An acidic protein surface with exposed hydrophobic side chains poses a double problem: a binder must cover the greasy patches while leaving the neighbouring carboxylates with water or a polar partner. This site on a DUF3630 family protein from Gammaproteobacteria is such a surface, with tryptophans and an isoleucine among glutamates and an aspartate.

Target sequence: MSWMPISKDALENEIASQCKDISDEELAYFNKIRVPLESVKIERWGNTESGFVVAKVGATIIFYEDIEEGFEITELNEQGAISDYGASQFTLQQVINQLRASTS

The starting design is an 85-residue minibinder: GPDQSVEYSFEVVDGRLRILVIVRRGGREIVIDERVPAVTGDEAQYNIFRVLKERLKADPDEPIELTPEQRAAILAEARRVLAEQ

Predicted complex (target, then binder):
Amino acid sequence: MSWMPISKDALENEIASQCKDISDEELAYFNKIRVPLESVKIERWGNTESGFVVAKVGATIIFYEDIEEGFEITELNEQGAISDYGASQFTLQQVINQLRASTS
Amino acid sequence: GPDQSVEYSFEVVDGRLRILVIVRRGGREIVIDERVPAVTGDEAQYNIFRVLKERLKADPDEPIELTPEQRAAILAEARRVLAEQ
């Protein structure tokens, strides 16, 4: 059987789990910027996958990269897809703090 | 977490990286023996993790999770072998 991408419900559970590991201050910031999970296309190394936008601050988004199992920060391209991001497999806490530092 | 072990080996043959990974958890064993392009950098990382994901998460009722340490060790060895080319 081929592997199935992470479901919306499974990602919600993962986010909830990782929220238990962050401070009240970090959680308050995340709750301010988070959005209902939005489906998005991810284009990487000749592959097209689907994923979820998790948070938005202006043009900047946090999304979950299901293949490498980490959060990343990027901007959507002109087609509303993700195609340019790192390979760091960040935790939710790590991306929250990166955004907090860049917007303060 | 659960008692599990991972063994891994890589080689480059004819421009392909052979990914050999054996994961054991309890009495269960999964053998991954796949070939991907022998590329480096972030593409190598993506290709390796894609292979692992497709094989270790094939059964949605019993997915296998590797620890961050196990994932890092697998990637480090693959990168070492790729760099020897």

All structures and outcomes here are computed, from models assessed at the interface, rather than measured. The binder docks mainly through its first helix, helped by R71 on the second. Each trial mutates the parent, meaning the best design so far, and is compared with it. Residues belong to the binder unless identified as the target's.

## Trial 1: R50->Y

R50->Y is predicted to be severely damaging. In the parent, R50 lies against target N47 and I67 and forms a salt bridge with target E49. The variant yields no reliable model of the complex, so a poor fit of the bulky ring is only a guess.

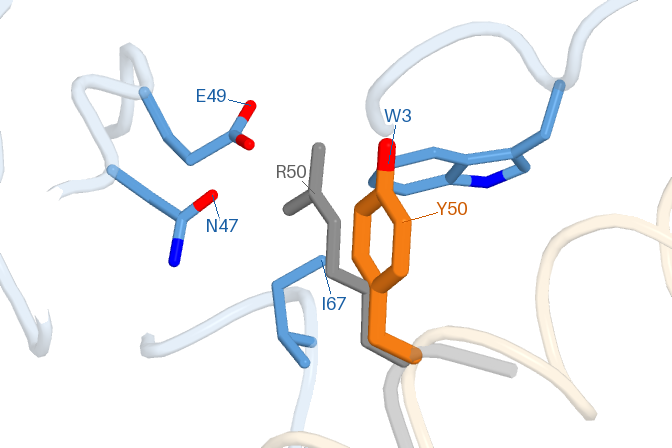
R50->Y overlaid on the parent's pose near target N47, E49 and I67, with the old side chain gray, the new one orange and target residues blue. Each close-up shows one of several predicted models, with close polar atoms joined by dashes; the text counts only contacts that most of the models share.

## Trial 2: R50->H

With R50->H, predicted affinity decreases sharply. Histidine is shorter than arginine and mostly neutral, so it is unlikely to reproduce the salt bridge to target E49. No dependable pose emerges for this variant, leaving the cause uncertain.

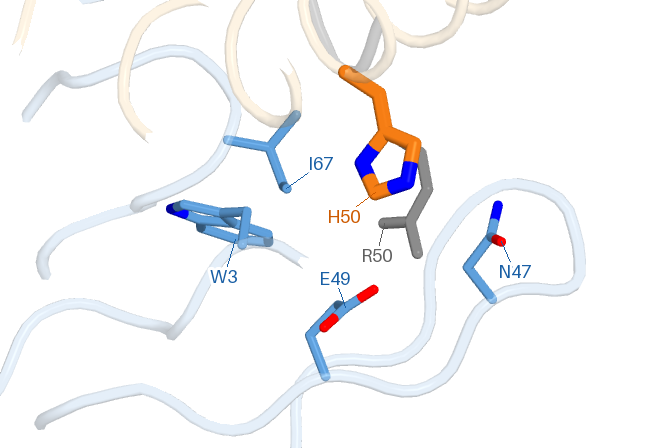
R50->H overlaid on the parent's pose near target N47, E49 and I67.

## Trial 3: Q45->L

Q45->L is predicted to weaken binding. Q45 rests on target E68 and hydrogen-bonds to both that residue and the backbone of target A87. Leucine only packs against target A87, which probably leaves those polar groups less well satisfied. The salt bridges from R50 and K57 also disappear.

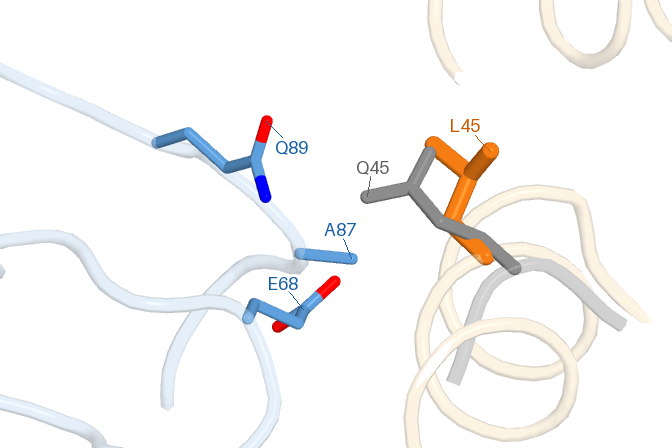
Q45->L beside target E68, A87 and Q89.

## Trial 4: E43->F

The E43->F variant is expected to be a much weaker binder. E43 packs against target W45, and although two aromatic rings can stack, the complex cannot be modelled with confidence. A nearby tryptophan does not guarantee a place for another ring.

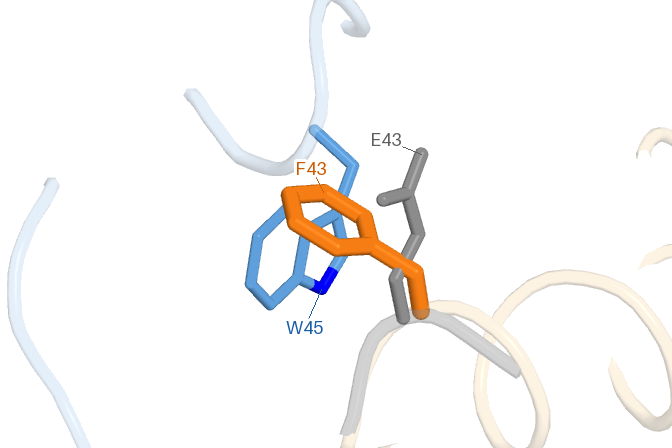
E43->F overlaid on the parent's pose beside target W45.

## Trial 5: E54->D

Predicted affinity decreases with E54->D. Aspartate keeps glutamate's contact with target W3 and adds a hydrogen bond to target S2, but Y46 loses touch with target R44. The shorter side chain may cover the tryptophan less well.

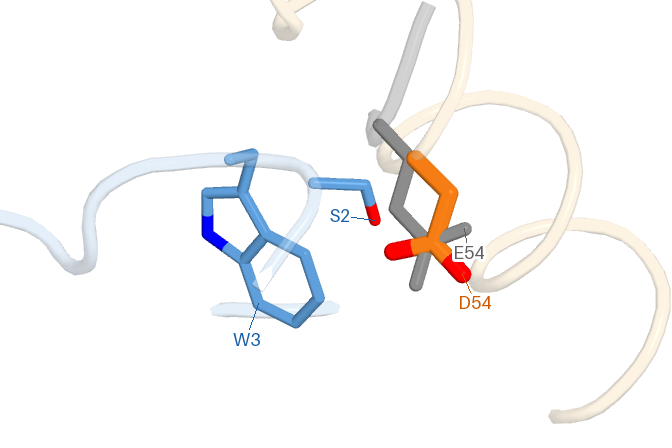
E54->D beside target S2 and W3.

## Trial 6: D42->E

D42->E is predicted to be damaging. The longer acid retains the packing on target A87 and reaches target R44 to form a salt bridge. Meanwhile, R50 and K57 lose their bridges to target E49 and E69, so the new ion pair may come at the expense of existing ones.

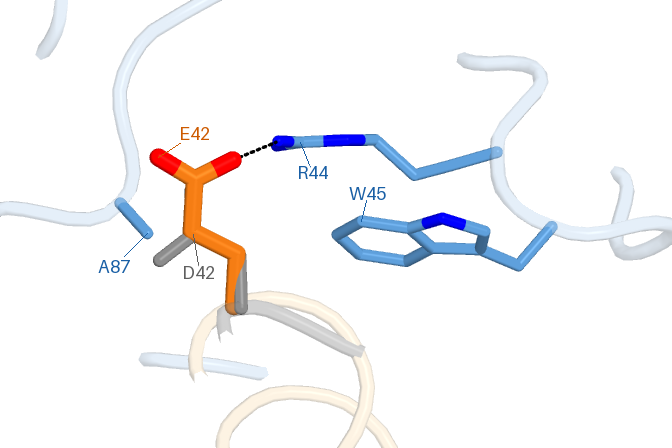
D42->E with target R44, W45 and A87.

## Trial 7: E43->M

The design carrying E43->M is predicted to bind far more weakly. Methionine leans on target W45 just as glutamate does, so the contacts do not explain the drop. Both hydrophobic replacements fare badly, hinting that this position benefits from being polar.

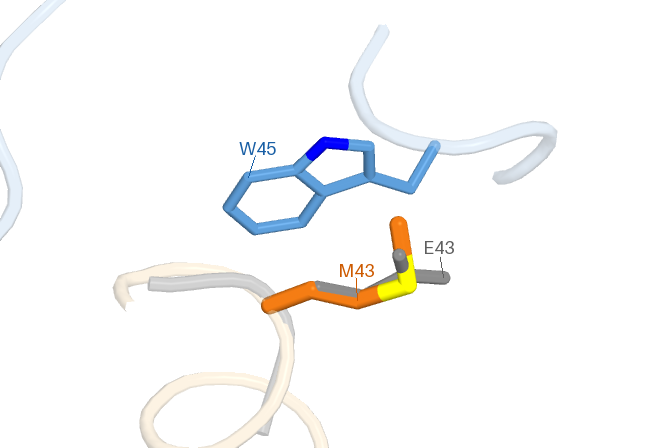
E43->M beside target W45.

## Trial 8: R71->Q

R71->Q is predicted to weaken binding. Arginine forms a salt bridge with target E69 and a hydrogen bond to the backbone of target E68. Glutamine trades these for a hydrogen bond to target Q89, apparently a poor substitute for a positive charge beside this acidic stretch.

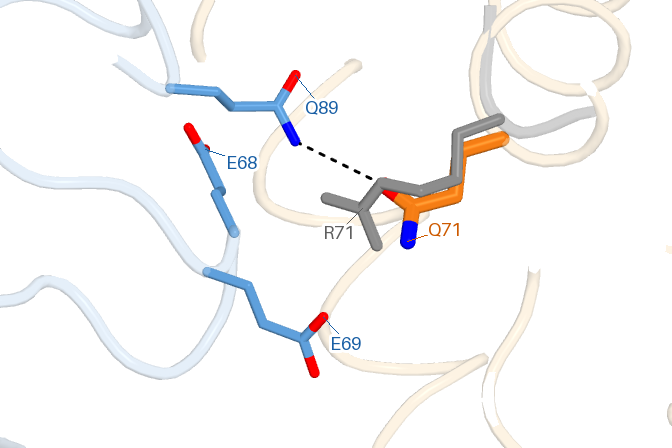
R71->Q with target E68, E69 and Q89.

## Trial 9: Q45->R

Predicted affinity falls steeply with Q45->R. Arginine keeps the hydrogen bond to the backbone of target A87 and forms a salt bridge with target E68. However, R50 loses its bridge to target E49, and R71 its hydrogen bond to the backbone of target E68. Accommodating the larger group may disturb the rest of the interface.

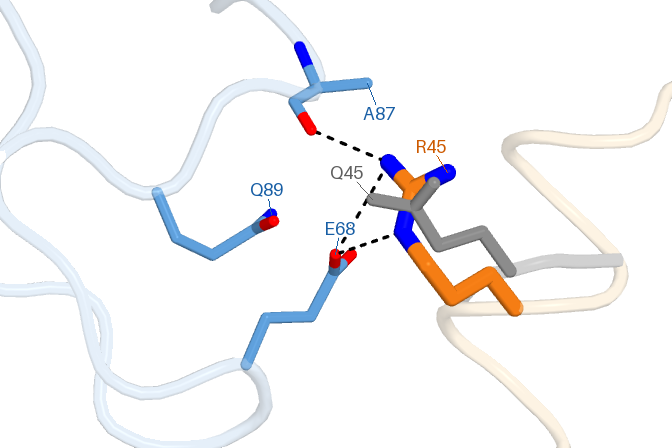
Q45->R beside target E68, A87 and Q89.

## Trial 10: Y46->K

Y46->K is predicted to be highly damaging. Y46 sits at the heart of the interface, touching target R44, W45, N47, I67 and E68. No trustworthy pose is found with lysine, whose slender chain presumably cannot replace the broad ring.

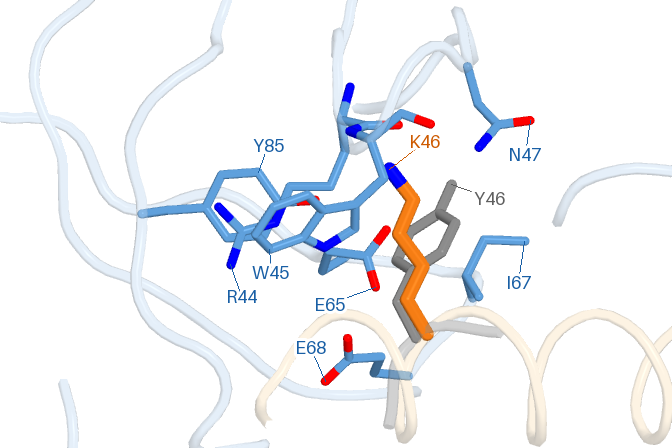
Y46->K overlaid on the parent's pose among target R44, W45, N47, I67 and E68.

## Trial 11: Q45->K

The Q45->K variant is expected to be a weaker binder. Lysine preserves the hydrogen bond to the backbone of target A87, pairs with target E68 and adds a hydrogen bond to target Q89, while Y46 slips off target R44. As with arginine, complementary charge seems insufficient here.

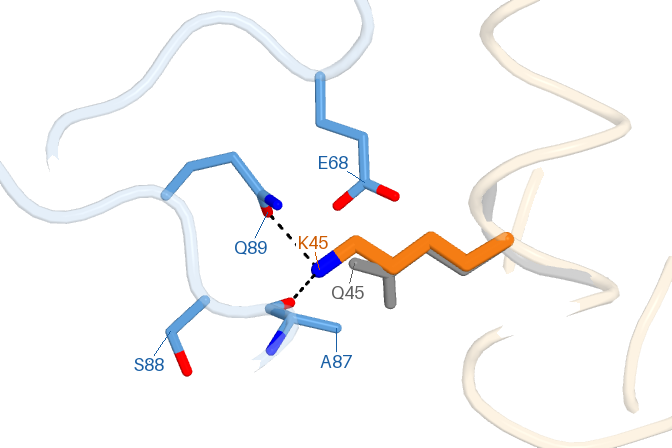
Q45->K with target E68, A87, S88 and Q89.

## Trial 12: Q45->H

Q45->H is predicted to weaken binding greatly. Histidine still hydrogen-bonds to target E68 and packs against target A87 and Q89, but glutamine's bond to the backbone of target A87 is gone. A rigid ring may be unable to serve both partners.

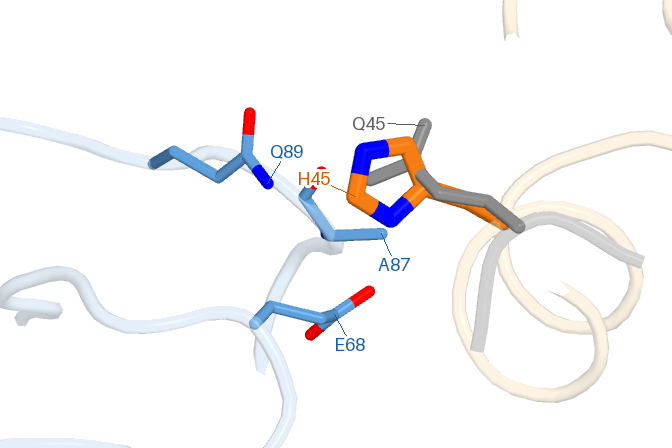
Q45->H beside target E68, A87 and Q89.

## Trial 13: R50->F

R50->F brings a large decrease in predicted affinity. Phenylalanine could in principle cover target I67, but it offers target E49 neither a charge nor a hydrogen bond. As with tyrosine, the pose is too uncertain to interpret.

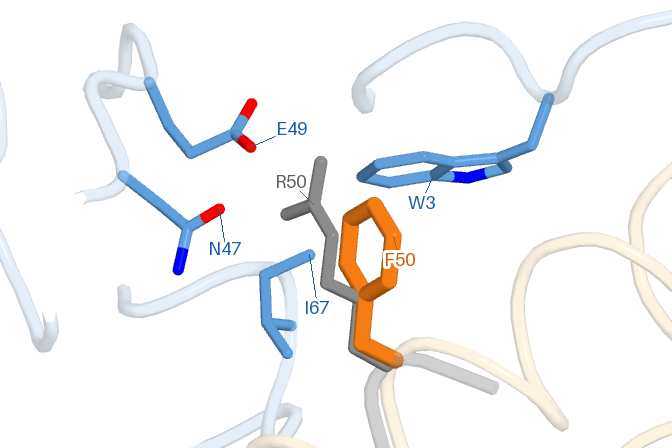
R50->F overlaid on the parent's pose near target N47, E49 and I67.

## Trial 14: Q45->M

With Q45->M, the design is predicted to bind more weakly. Methionine only grazes target E68 and makes none of glutamine's hydrogen bonds, while R50 loses its hold on target E49 and I67. Taken together, the variants suggest that this position depends on both glutamine's size and its amide.

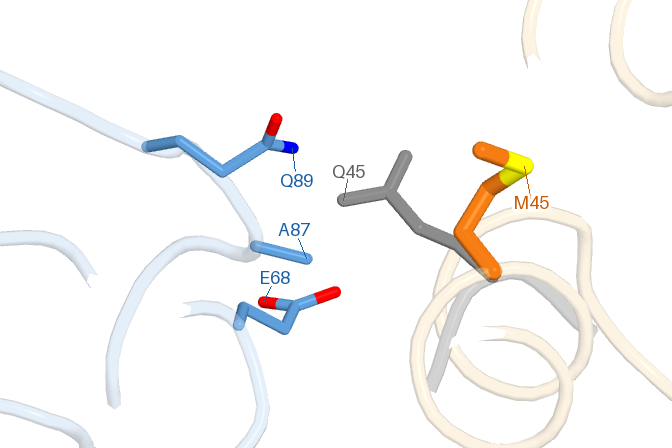
Q45->M beside target E68, A87 and Q89.

## Trial 15: F49->N

F49->N is predicted to be damaging. The ring's packing against target E68 gives way to a hydrogen bond with that residue and a contact with target I67. Neighbouring Y46, R50 and K53 each lose an interaction, suggesting that phenylalanine's bulk helps seat the helix.

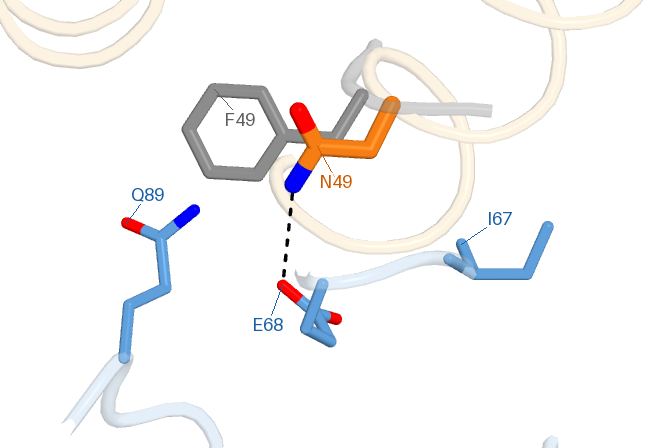
F49->N with target I67, E68 and Q89.

## Trial 16: K57->H

K57->H is predicted to strengthen binding. Lysine packs on target W3 and forms a salt bridge with target E69, whereas histidine only brushes them, so the contacts do not account for the gain. One possibility is that the bridge is dispensable, since K53 and R71 also pair with target E69. This variant becomes the parent.

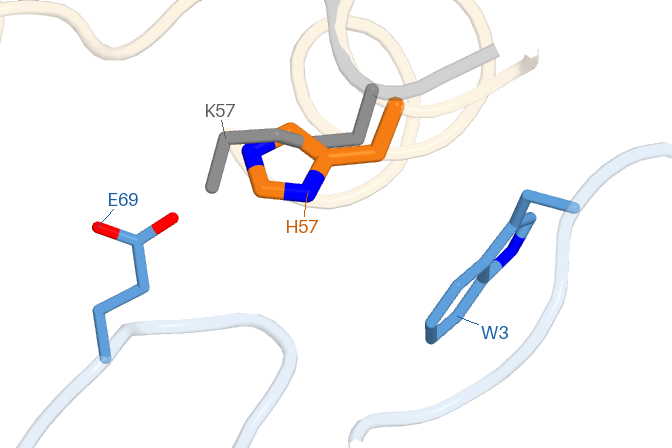
K57->H beside target W3 and E69.

## Trial 17: E54->W

E54->W is predicted to be tolerated, with essentially no change from the new parent. Tryptophan packs against target W3, as glutamate does, and its extra surface finds no further partner. The parent keeps E54.

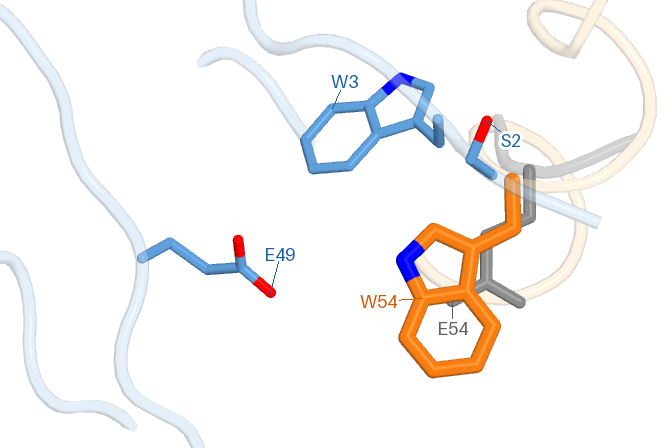
E54->W with target S2, W3 and E49.

## Trial 18: R50->H

R50->H, now made alongside H57, is predicted to be advantageous. Histidine maintains the packing on target I67 and replaces the salt bridge to target E49 with a hydrogen bond. In addition, the backbone of H57 now hydrogen-bonds to the backbone of target M4.

The same mutation is predicted to be severely damaging in trial 2, where the only difference is lysine at position 57. The two histidines may together let the helix settle against the target's N-terminal segment. A rejected mutation can therefore be worth retesting once the parent changes. The double mutant is carried forward.

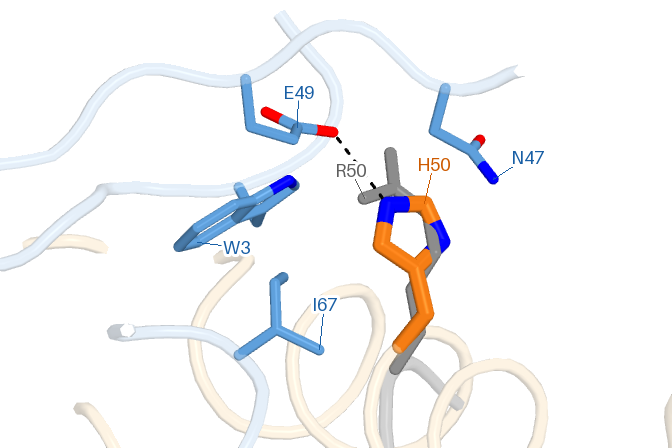
R50->H with target W3, N47, E49 and I67.

## Trial 19: Y46->L

The Y46->L variant is expected to be a far weaker binder, and it gives no credible pose. Leucine is hydrophobic but probably too small to span the surface that tyrosine covers between target W45 and I67. Together with the lysine result, this points to a need for the ring.

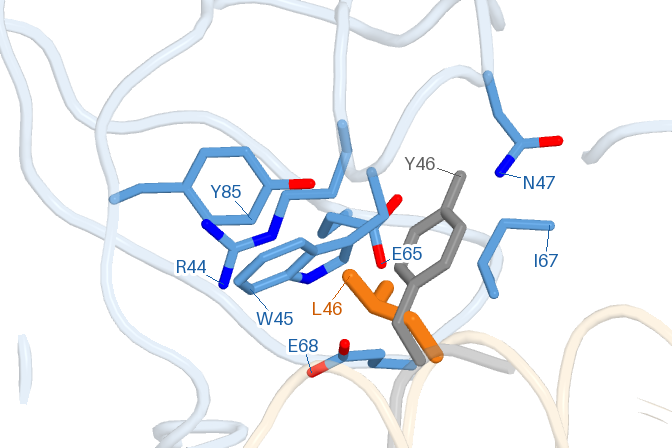
Y46->L overlaid on the parent's pose among target R44, W45, N47, I67 and E68.

## What the target wants

The best design overall carries R50->H/K57->H and is predicted to bind more tightly than the start, with a confidently modelled interface.

Final sequence: GPDQSVEYSFEVVDGRLRILVIVRRGGREIVIDERVPAVTGDEAQYNIFHVLKERLHADPDEPIELTPEQRAAILAEARRVLAEQ

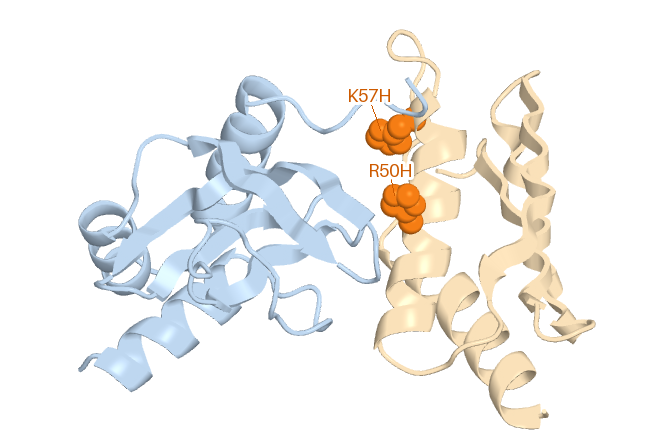
The final complex, with the target pale blue, the binder pale orange and the side chains that differ from the start as orange spheres.

The predictions favor an aromatic centre, with Y46 spread across target R44, W45, N47, I67 and E68, and F49 against target I67 and E68. Around it, they favor precisely placed polar groups: Q45 links target E68 to the backbone of target A87, while R71 pairs with target E69. K53, which is never mutated, bridges target D66 and E69.

Histidine is preferred at position 57, near the target's N-terminus. At position 50, a histidine that hydrogen-bonds to target E49 is favored only in the presence of H57; with K57, arginine does best. The short acid D42 and the glutamate at 43 are best retained, and position 54 accepts glutamate or tryptophan against target W3.

The changes to avoid, according to these models, are non-aromatic side chains at 46 and 49, hydrophobic ones at 43 and 45, phenylalanine or tyrosine at 50, aspartate at 54 and loss of the charge at 71. Acidic as this target is, an added positive charge at 45 does not help, and a new salt bridge should always be weighed against what the rest of the interface gives up.